The target was the UPF0102 protein EHV23_09580 from Burkholderiales, or possibly one domain of it. Its site combined a helical face, a short stretch of strand and several loops.

Target sequence: MAVASPQTPRQRAGQKAERRARSILEQAGLVFIAANVRYKLGEIDLVMREGPIIVFVEVRARASLGWGGAAGSIDGRKQQRIIRAAQLWMQAHCGSHGWPPCRFDVVAFEAGRMNWIQQAF

Starting binder, a nanobody of 118 residues: QVQLQESGGGLVQAGGSLRLSCAASGTTFIFSVMGWYRQAPGKERELVAGITDLRITNYADSVKSRFTISRDNAKNTVYLQMNSLKPEDTAVYYCAASRNLPFNYAYWGQGTQVTVSS

The predicted pose of the binder on its target:
């Protein structure tokens, strides 16, 4: 039996965007590890793997700016939260044997278009 | 503009100790990660130790238990205490730092020589 709270239109759009982002990344050859990783200090939408590289993904369901091509811009506070969440995730899942290489990607959706920005920050 | 300056290298007998320091200048932000790499002649540069702004550390297997990394965030300075030094620790030691990525170092010092004689 599924337990769910009622969702807003914004929440439904975000979940759809995350599912679509995951599918696109998997079709590009990335392997899914985890979704919606949350800590007090920050959160990560998707954790993927490309070979030996851990790829932390922020999904932007709707670019809020009217200037189109800069959908991958994330303010410094949000970047710091993602970076801190990545540190905690790697400590918990990678141990003390040296952390794997990693990068931070953004998948942004605007007006039905998708923009995948690798190593966005 | 951002500069990393290493100090504390030198010549030491096997079994001895050294403490390396690296101070950052030319910035108002605190690095997400600071750390140390080393390069022996004819070899690839390798990670020695890293420490995040949350004080999460990692070490190369070859230096675990002998080396200790620490940092002073207020001074933007990272330290490496090296104990029980071996001739194979001989290398140029480079300070490295990253603003955003845990292990994508964008800033590098000029290096300091550490020589361990038998």
């Amino acid at each position: 039996m599924a337990v769910a709270s009622p969702q807003t239109p914004r929440q439904r759009a975000g979940q759809k965007a995350e599912r679509r982002a995951r599918s696109i990344l998997e079709q590009a050859g990335l392997v899914f590890i985890a979704a919606n990783v949350r800590y007090k200090l920050g959160e990560i939408d998707l954790v993927m793997r490309e070979g030996p590289i851990i790829v932390f993904v922020e999904v932007r369901a709707r670019a809020s700016l009217g200037w189109g091509g800069a959908a991958g811009s994330i303010d410094g506070r949000k970047q710091q939260r993602i970076i801190r969440a990545a540190q905690l995730w790697m400590q918990a899942h990678c141990g003390s044997h040296g952390w794997p290489p990693c990068r931070f990607d953004v998948v942004a959706f605007e007006a039905g278009r998708m923009n995948w920005i690798q190593q966005a920050f | 503009q951002v500069q990393l300056q290493e100090s504390g290298g030198g010549l030491v007998q096997a079994g001895g100790s050294l403490r390396l320091s690296c101070a950052a200048s030319g910035t108002t932000f605190i690095f997400s990660v600071m750390g140390w790499y080393r390069q022996a002649p004819g070899k690839e540069r390798e990670l020695v130790a890293g420490i995040t702004d949350l004080r999460i550390t990692n070490y190369a297997d070859s230096v675990k238990s002998r080396f200790t990394i620490s940092r002073d965030n207020a001074k933007n300075t990272v330290y490496l205490q090296m104990n029980s030094l071996k001739p194979e620790d001989t290398a140029v030691y480079y300070c490295a730092a990253s603003r955003n990525l845990p292990f994508n170092y964008a800033y590098w010092g000029q290096g300091t020589q550490v020589t361990v004689s038998s």

None of these binders was made or assayed, so all structures and outcomes are computed predictions. Numbering runs sequentially along each chain and follows no antibody scheme.

The target's helical face ran from Gln80 to Gln91, its strand carried Cys102 to Phe104, and its loops supplied residues including Leu41, Trp99 and Phe121. The nanobody initially met it mainly through CDR2 and CDR3. Each variant was built on the best design so far, the incumbent, and compared with it.

The variant changing leucine 54 to aspartate was predicted to bind far less tightly than the incumbent. In CDR2, Leu54 had rested against target Leu41 and Arg84, whereas the variant could not be placed reliably. A short, charged side chain probably suited that partly greasy surface poorly, despite the nearby arginine.

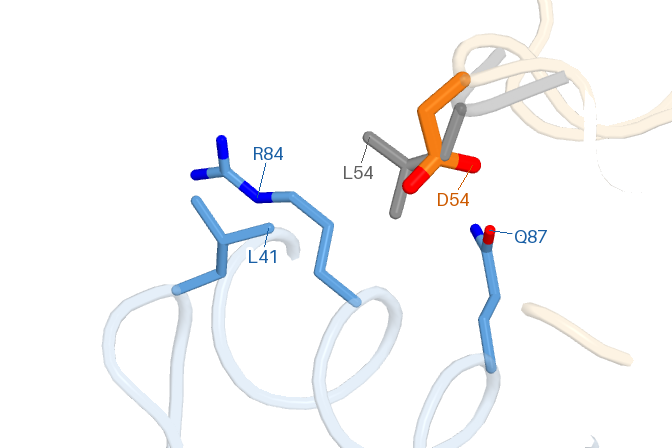
Leucine 54 to aspartate, laid onto the earlier pose, with the old side chain gray, the new one orange, and target Leu41, Arg84 and Gln87 blue. Throughout, dashed lines are the polar contacts of just the one model drawn; the text counts only contacts that most of the models share.

Changing threonine 52 to tyrosine made the modelled hold far looser. This CDR2 threonine had hydrogen-bonded to target Gln87 while fitting against both Gln87 and Trp99. No dependable pose emerged with tyrosine, whose ring may have been too large for the space.

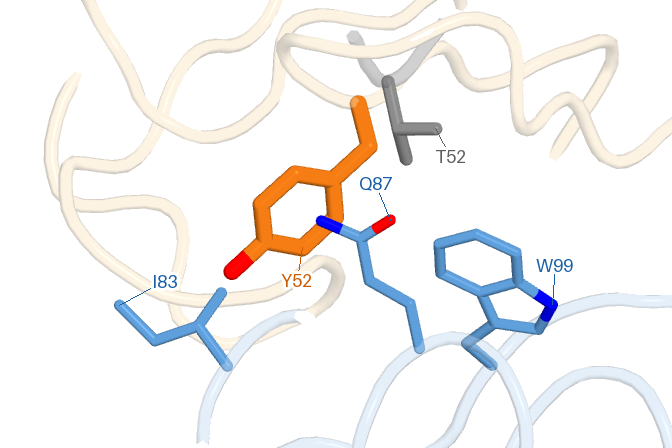
Threonine 52 to tyrosine, beside target Ile83, Gln87 and Trp99.

The variant combining isoleucine 56 to threonine with leucine 101 to phenylalanine performed far worse than the incumbent in prediction. Ile56 in CDR2 had lain against target Gln87, Gln91 and Trp99, and Leu101 in CDR3 against target Phe104. The new arrangement was uncertain, and either lost hydrophobic surface or added bulk could have been responsible.

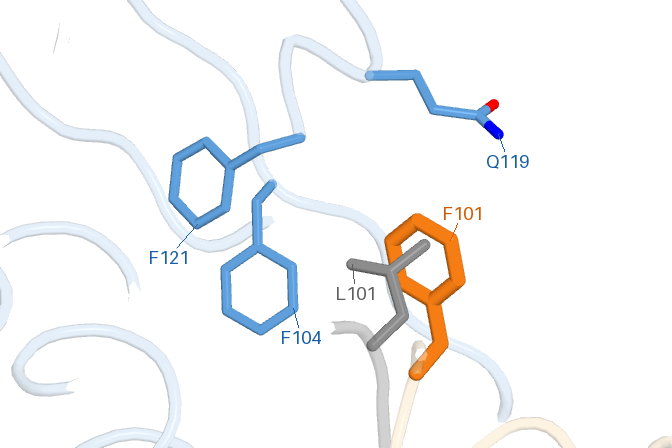
Leucine 101 to phenylalanine, near target Phe104, Gln119 and Phe121.

Leucine 54 to glycine, together with phenylalanine 103 to leucine, seemed to hurt predicted binding badly. Glycine removed the side chain that had met target Leu41 and Arg84, while CDR3 lost the ring that had met target Trp99. No trustworthy complex resulted, and the two effects could not be separated.

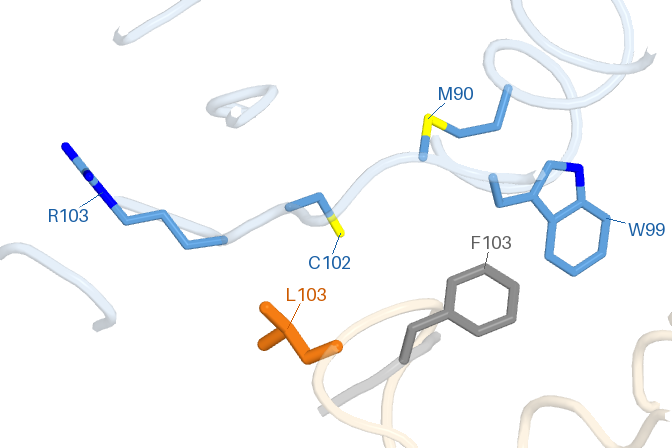
Phenylalanine 103 to leucine, with target Met90, Trp99, Cys102 and Arg103.

With asparagine 104 changed to leucine, the complex was predicted to be tighter than the incumbent's. This CDR3 position had grazed target Cys102 and Gln119 and now only brushed Gln119, which hardly explained the gain. Elsewhere, binder Leu54 picked up target Leu88 and binder Leu101 left target Phe104, suggesting an indirect adjustment. The change was carried forward.

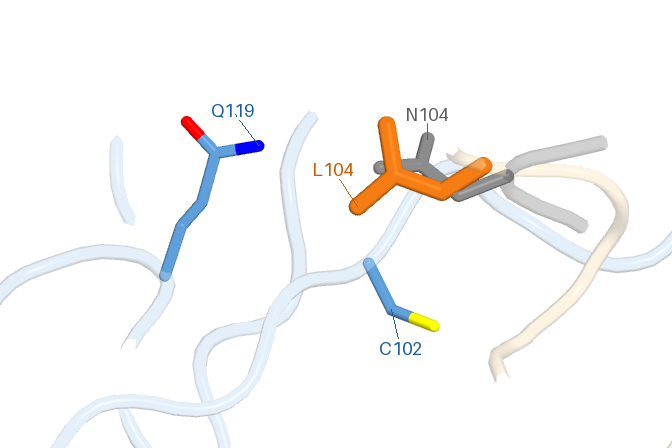
Asparagine 104 to leucine, near target Cys102 and Gln119.

Changing aspartate 53 to glycine greatly loosened the computed hold. Asp53 in CDR2 had formed a salt bridge with target Arg84 and a hydrogen bond with target Gln87. Glycine had no side chain to supply either and may also have made the loop too flexible; the variant found no reliable placement.

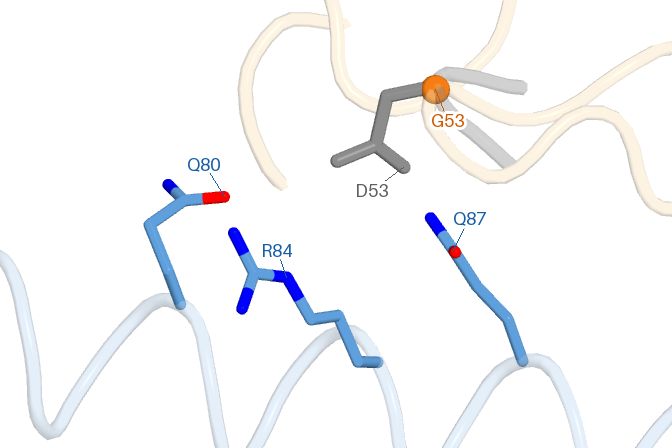
Aspartate 53 to glycine, beside target Gln80, Arg84 and Gln87.

The proline 102 to tyrosine variant was predicted to perform on par with the incumbent. The CDR3 proline had only skimmed target Trp99 and Cys102. Tyrosine settled against that cysteine, as did binder Leu101, but the extra contact brought no evident benefit and the change was not kept.

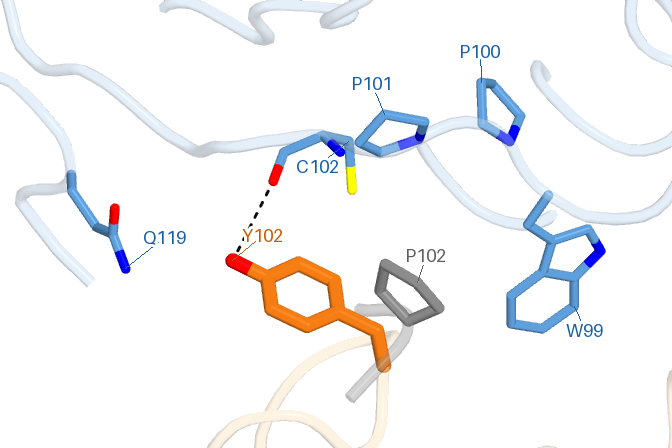
Proline 102 to tyrosine, with target Trp99, Cys102 and Gln119 among the residues drawn.

Leucine 101 to isoleucine, paired with phenylalanine 103 to methionine, seemed to help predicted binding. In the incumbent, Leu101 had contacted target Ile83 and Gln87; isoleucine kept both and added Met90, Trp99, Cys102 and Phe104. Binder Pro102 also came to rest on target Cys102 and Phe104, while Met103 gave up the phenylalanine's faint touch on target Trp99. Broader hydrophobic packing was a plausible cause, though this variant isolated neither change. Both were carried forward.

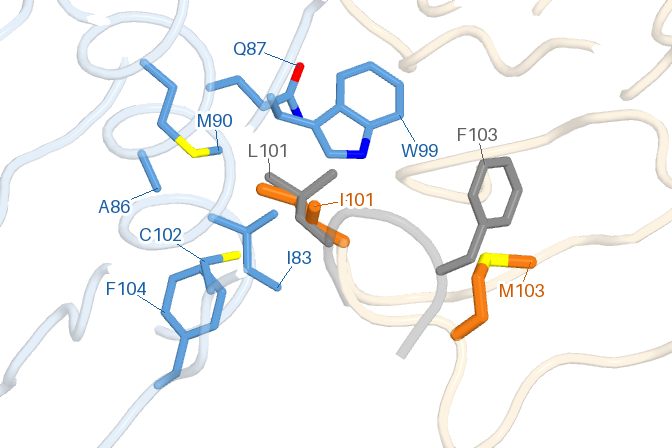
Leucine 101 to isoleucine and phenylalanine 103 to methionine, with target Ile83, Ala86, Gln87, Met90, Trp99, Cys102 and Phe104.

The variant changing glycine 50 to asparagine and proline 102 to serine bound more tightly than the incumbent in the model. Gly50 in CDR2 had grazed target Trp99, but Asn50 made no lasting contact, and Ser102 kept the proline's partners, target Cys102 and Phe104. Binder Ile101 exchanged target Met90 for Ala86, and binder Leu104 reached target Phe121. Releasing proline's backbone constraint may have let CDR3 settle, although a contribution from Asn50 could not be excluded. Both changes entered the incumbent.

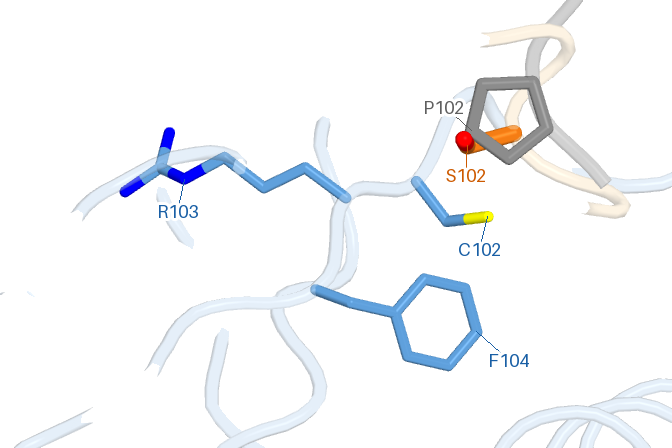
Proline 102 to serine, beside target Cys102, Arg103 and Phe104.

Changing serine 32 to threonine left the predicted hold neither tighter nor looser. In CDR1, a hydrogen bond to target Gln80 gave way to glancing contacts with Gln80, Ile83 and Gln87. Among other shifts, binder Asp53 lost its salt bridge while binder Ser102 gained a hydrogen bond to the backbone of target Cys102. Gains and losses may have cancelled, and serine stayed.

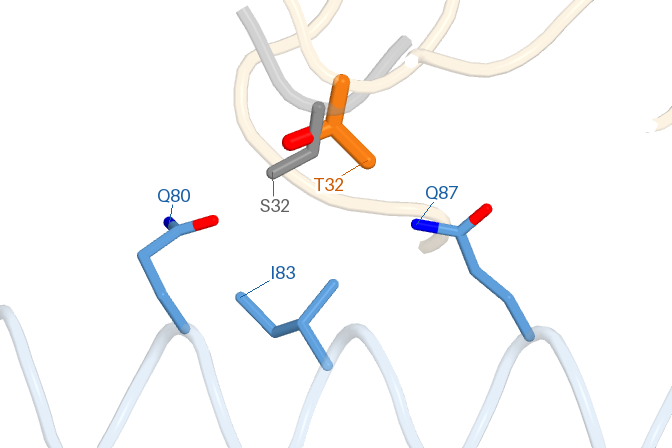
Serine 32 to threonine, near target Gln80, Ile83 and Gln87.

The isoleucine 51 to methionine variant performed about as well as the incumbent in prediction. Neither side chain at this CDR2 position engaged the target steadily, which probably explained the tolerance. Isoleucine was retained.

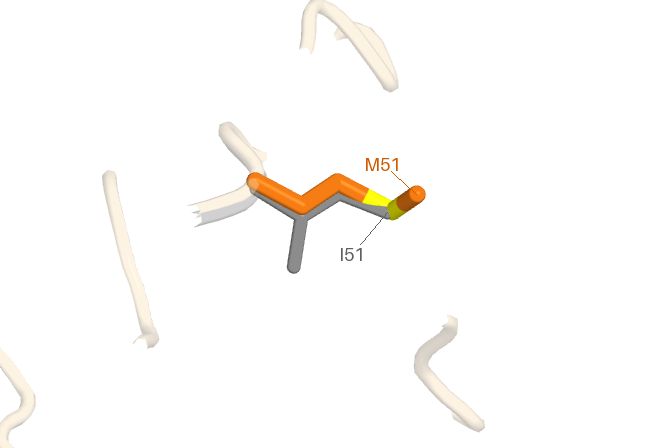
Isoleucine 51 to methionine, with no target residue close enough to draw.

Returning isoleucine 101 to leucine seemed to hurt modelled binding. Both side chains met target Ile83, Ala86, Gln87, Trp99, Cys102 and Phe104. With leucine, however, binder Ser102 lost its packing against the target strand and binder Leu104 lost target Phe121. This single change suggested that isoleucine's branching near the backbone helped position the rest of CDR3.

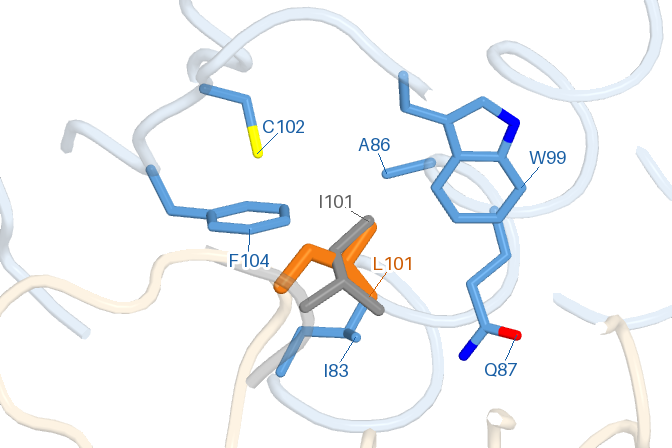
Isoleucine 101 to leucine, among target Ile83, Ala86, Gln87, Trp99, Cys102 and Phe104.

The variant changing serine 32 to asparagine and arginine 99 to leucine was expected to bind less tightly than the incumbent. Asn32 lost the hydrogen bond to target Gln80, while CDR3 position 99 only brushed target Gln80 and Ile83 either way. Binder Asn58 and Tyr59 gained hydrogen bonds to the target's loop backbone, but binder Ile101 lost target Ile83 and Trp99. That packing may have mattered more than the Gln80 bond, which threonine had shed without apparent cost.

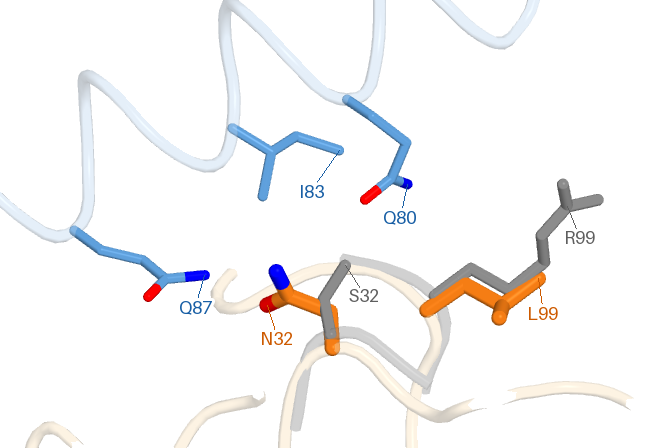
Serine 32 to asparagine and arginine 99 to leucine, near target Gln80, Ile83 and Gln87.

Changing arginine 99 to leucine and tyrosine 105 to arginine left the computed hold about the same. In CDR3, position 99 still only skimmed target Gln80 and Ile83, and position 105 had no stable partner before or after. Neither change was kept. The result pointed to Asn32 as the previous variant's likelier liability, without proving it.

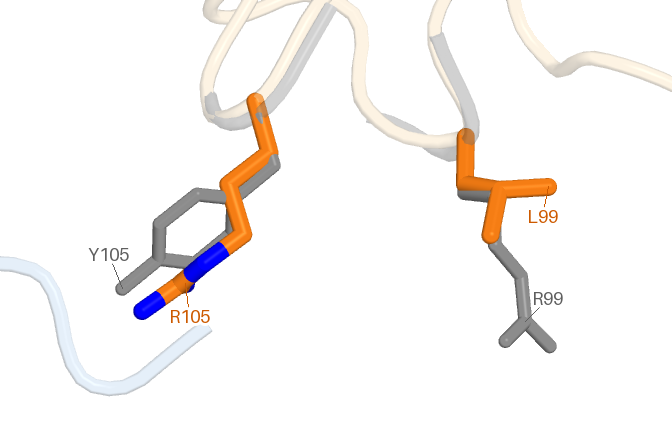
Arginine 99 to leucine and tyrosine 105 to arginine, with no target residue near enough to show.

The serine 32 to arginine variant was predicted to perform far worse than the incumbent. Arginine leaned on target Ile83 instead of bonding to Gln80, and the binder shifted. New contacts formed with target Gly98 and Gln91, but binder Asp53 lost its salt bridge and binder Leu54 lost target Leu41 and Leu88. The long, charged side chain probably displaced CDR2 from its seat.

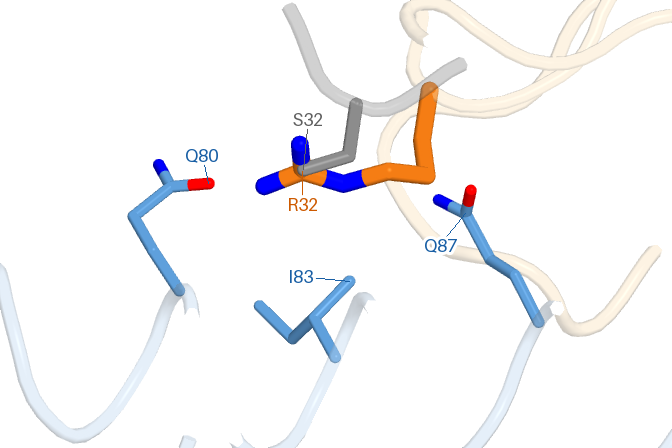
Serine 32 to arginine, beside target Gln80, Ile83 and Gln87.

Threonine 52 to leucine, with serine 102 to glycine, seemed to hurt predicted binding severely, leaving no credible pose. Leucine could not reproduce Thr52's hydrogen bond to target Gln87, and glycine removed the side chain beside target Cys102 and Phe104. The result echoed the tyrosine at position 52, although a more flexible CDR3 could also have contributed.

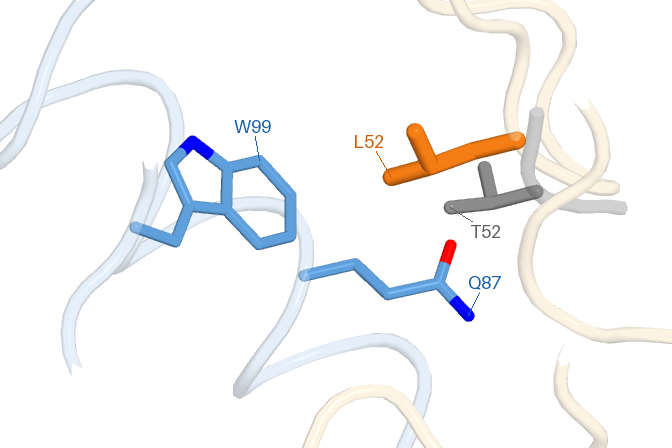
Threonine 52 to leucine, beside target Gln87 and Trp99.

With aspartate 53 changed to asparagine and leucine 54 to isoleucine, the modelled complex was far less tight than the incumbent's. Asn53 hydrogen-bonded to target Gln80 and Gln87 but lacked the charge for a salt bridge with Arg84. Ile54 kept target Arg84 and Gln87 while losing Leu41 and Leu88, and CDR3 lost packing on target Ile83, Phe104 and Phe121. Charge, shape or both may have mattered, conservative as the changes looked.

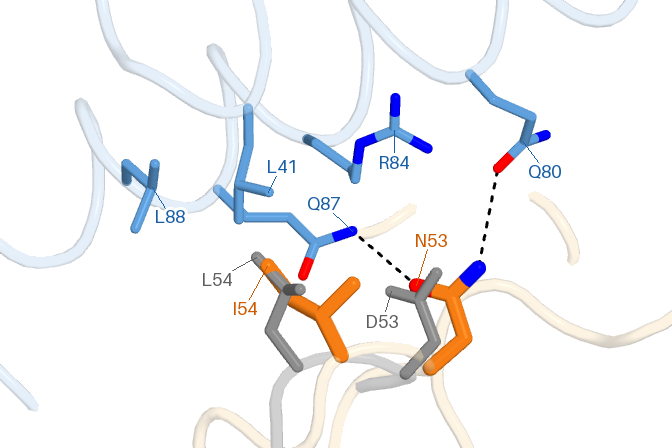
Aspartate 53 to asparagine and leucine 54 to isoleucine, with target Leu41, Gln80, Arg84, Gln87 and Leu88.

The best design overall carried glycine 50 to asparagine, leucine 101 to isoleucine, proline 102 to serine, phenylalanine 103 to methionine and asparagine 104 to leucine. It was predicted to bind far better than the starting nanobody, with a confidently modelled interface.

Final sequence: QVQLQESGGGLVQAGGSLRLSCAASGTTFIFSVMGWYRQAPGKERELVANITDLRITNYADSVKSRFTISRDNAKNTVYLQMNSLKPEDTAVYYCAASRNISMLYAYWGQGTQVTVSS

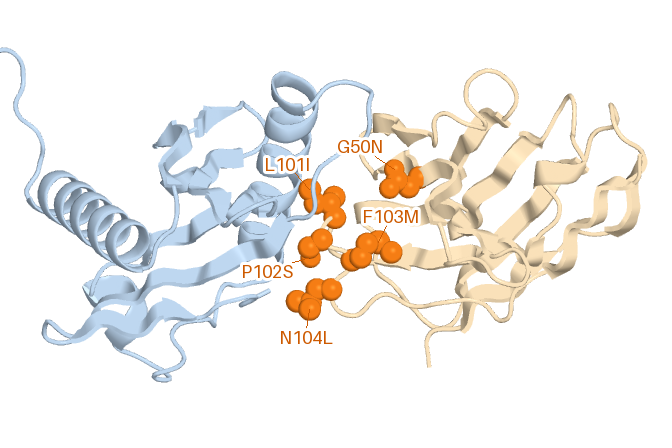
The whole final complex, with the target pale blue, the binder pale orange and the side chains that differ from the start as orange spheres.

The predictions favored a binder that held the target helix with CDR2 and spanned helix and strand with CDR3. In CDR2, that meant small, hydroxyl-bearing Thr52 at target Gln87 and Trp99, acidic Asp53 opposite target Arg84, Leu54 reaching target Leu41 and Leu88, and hydrophobic Ile56 against target Gln91 and Trp99. In CDR3, they preferred isoleucine to leucine at position 101, in the hydrophobic patch around target Ile83, Trp99 and Phe104, and leucine to asparagine at position 104, near target Phe121. Binder Ser102 lay against the strand, but like Asn50 and Met103 it was supported only as part of a pair.

Binder positions 51, 99 and 105 tolerated the changes tried without offering a predicted gain, and position 32 was best kept small, as serine or threonine. Above all, the predictions argued against a long, charged residue at position 32, bulk at 52, loss of the acid at 53, and shortening or reshaping the leucine at 54.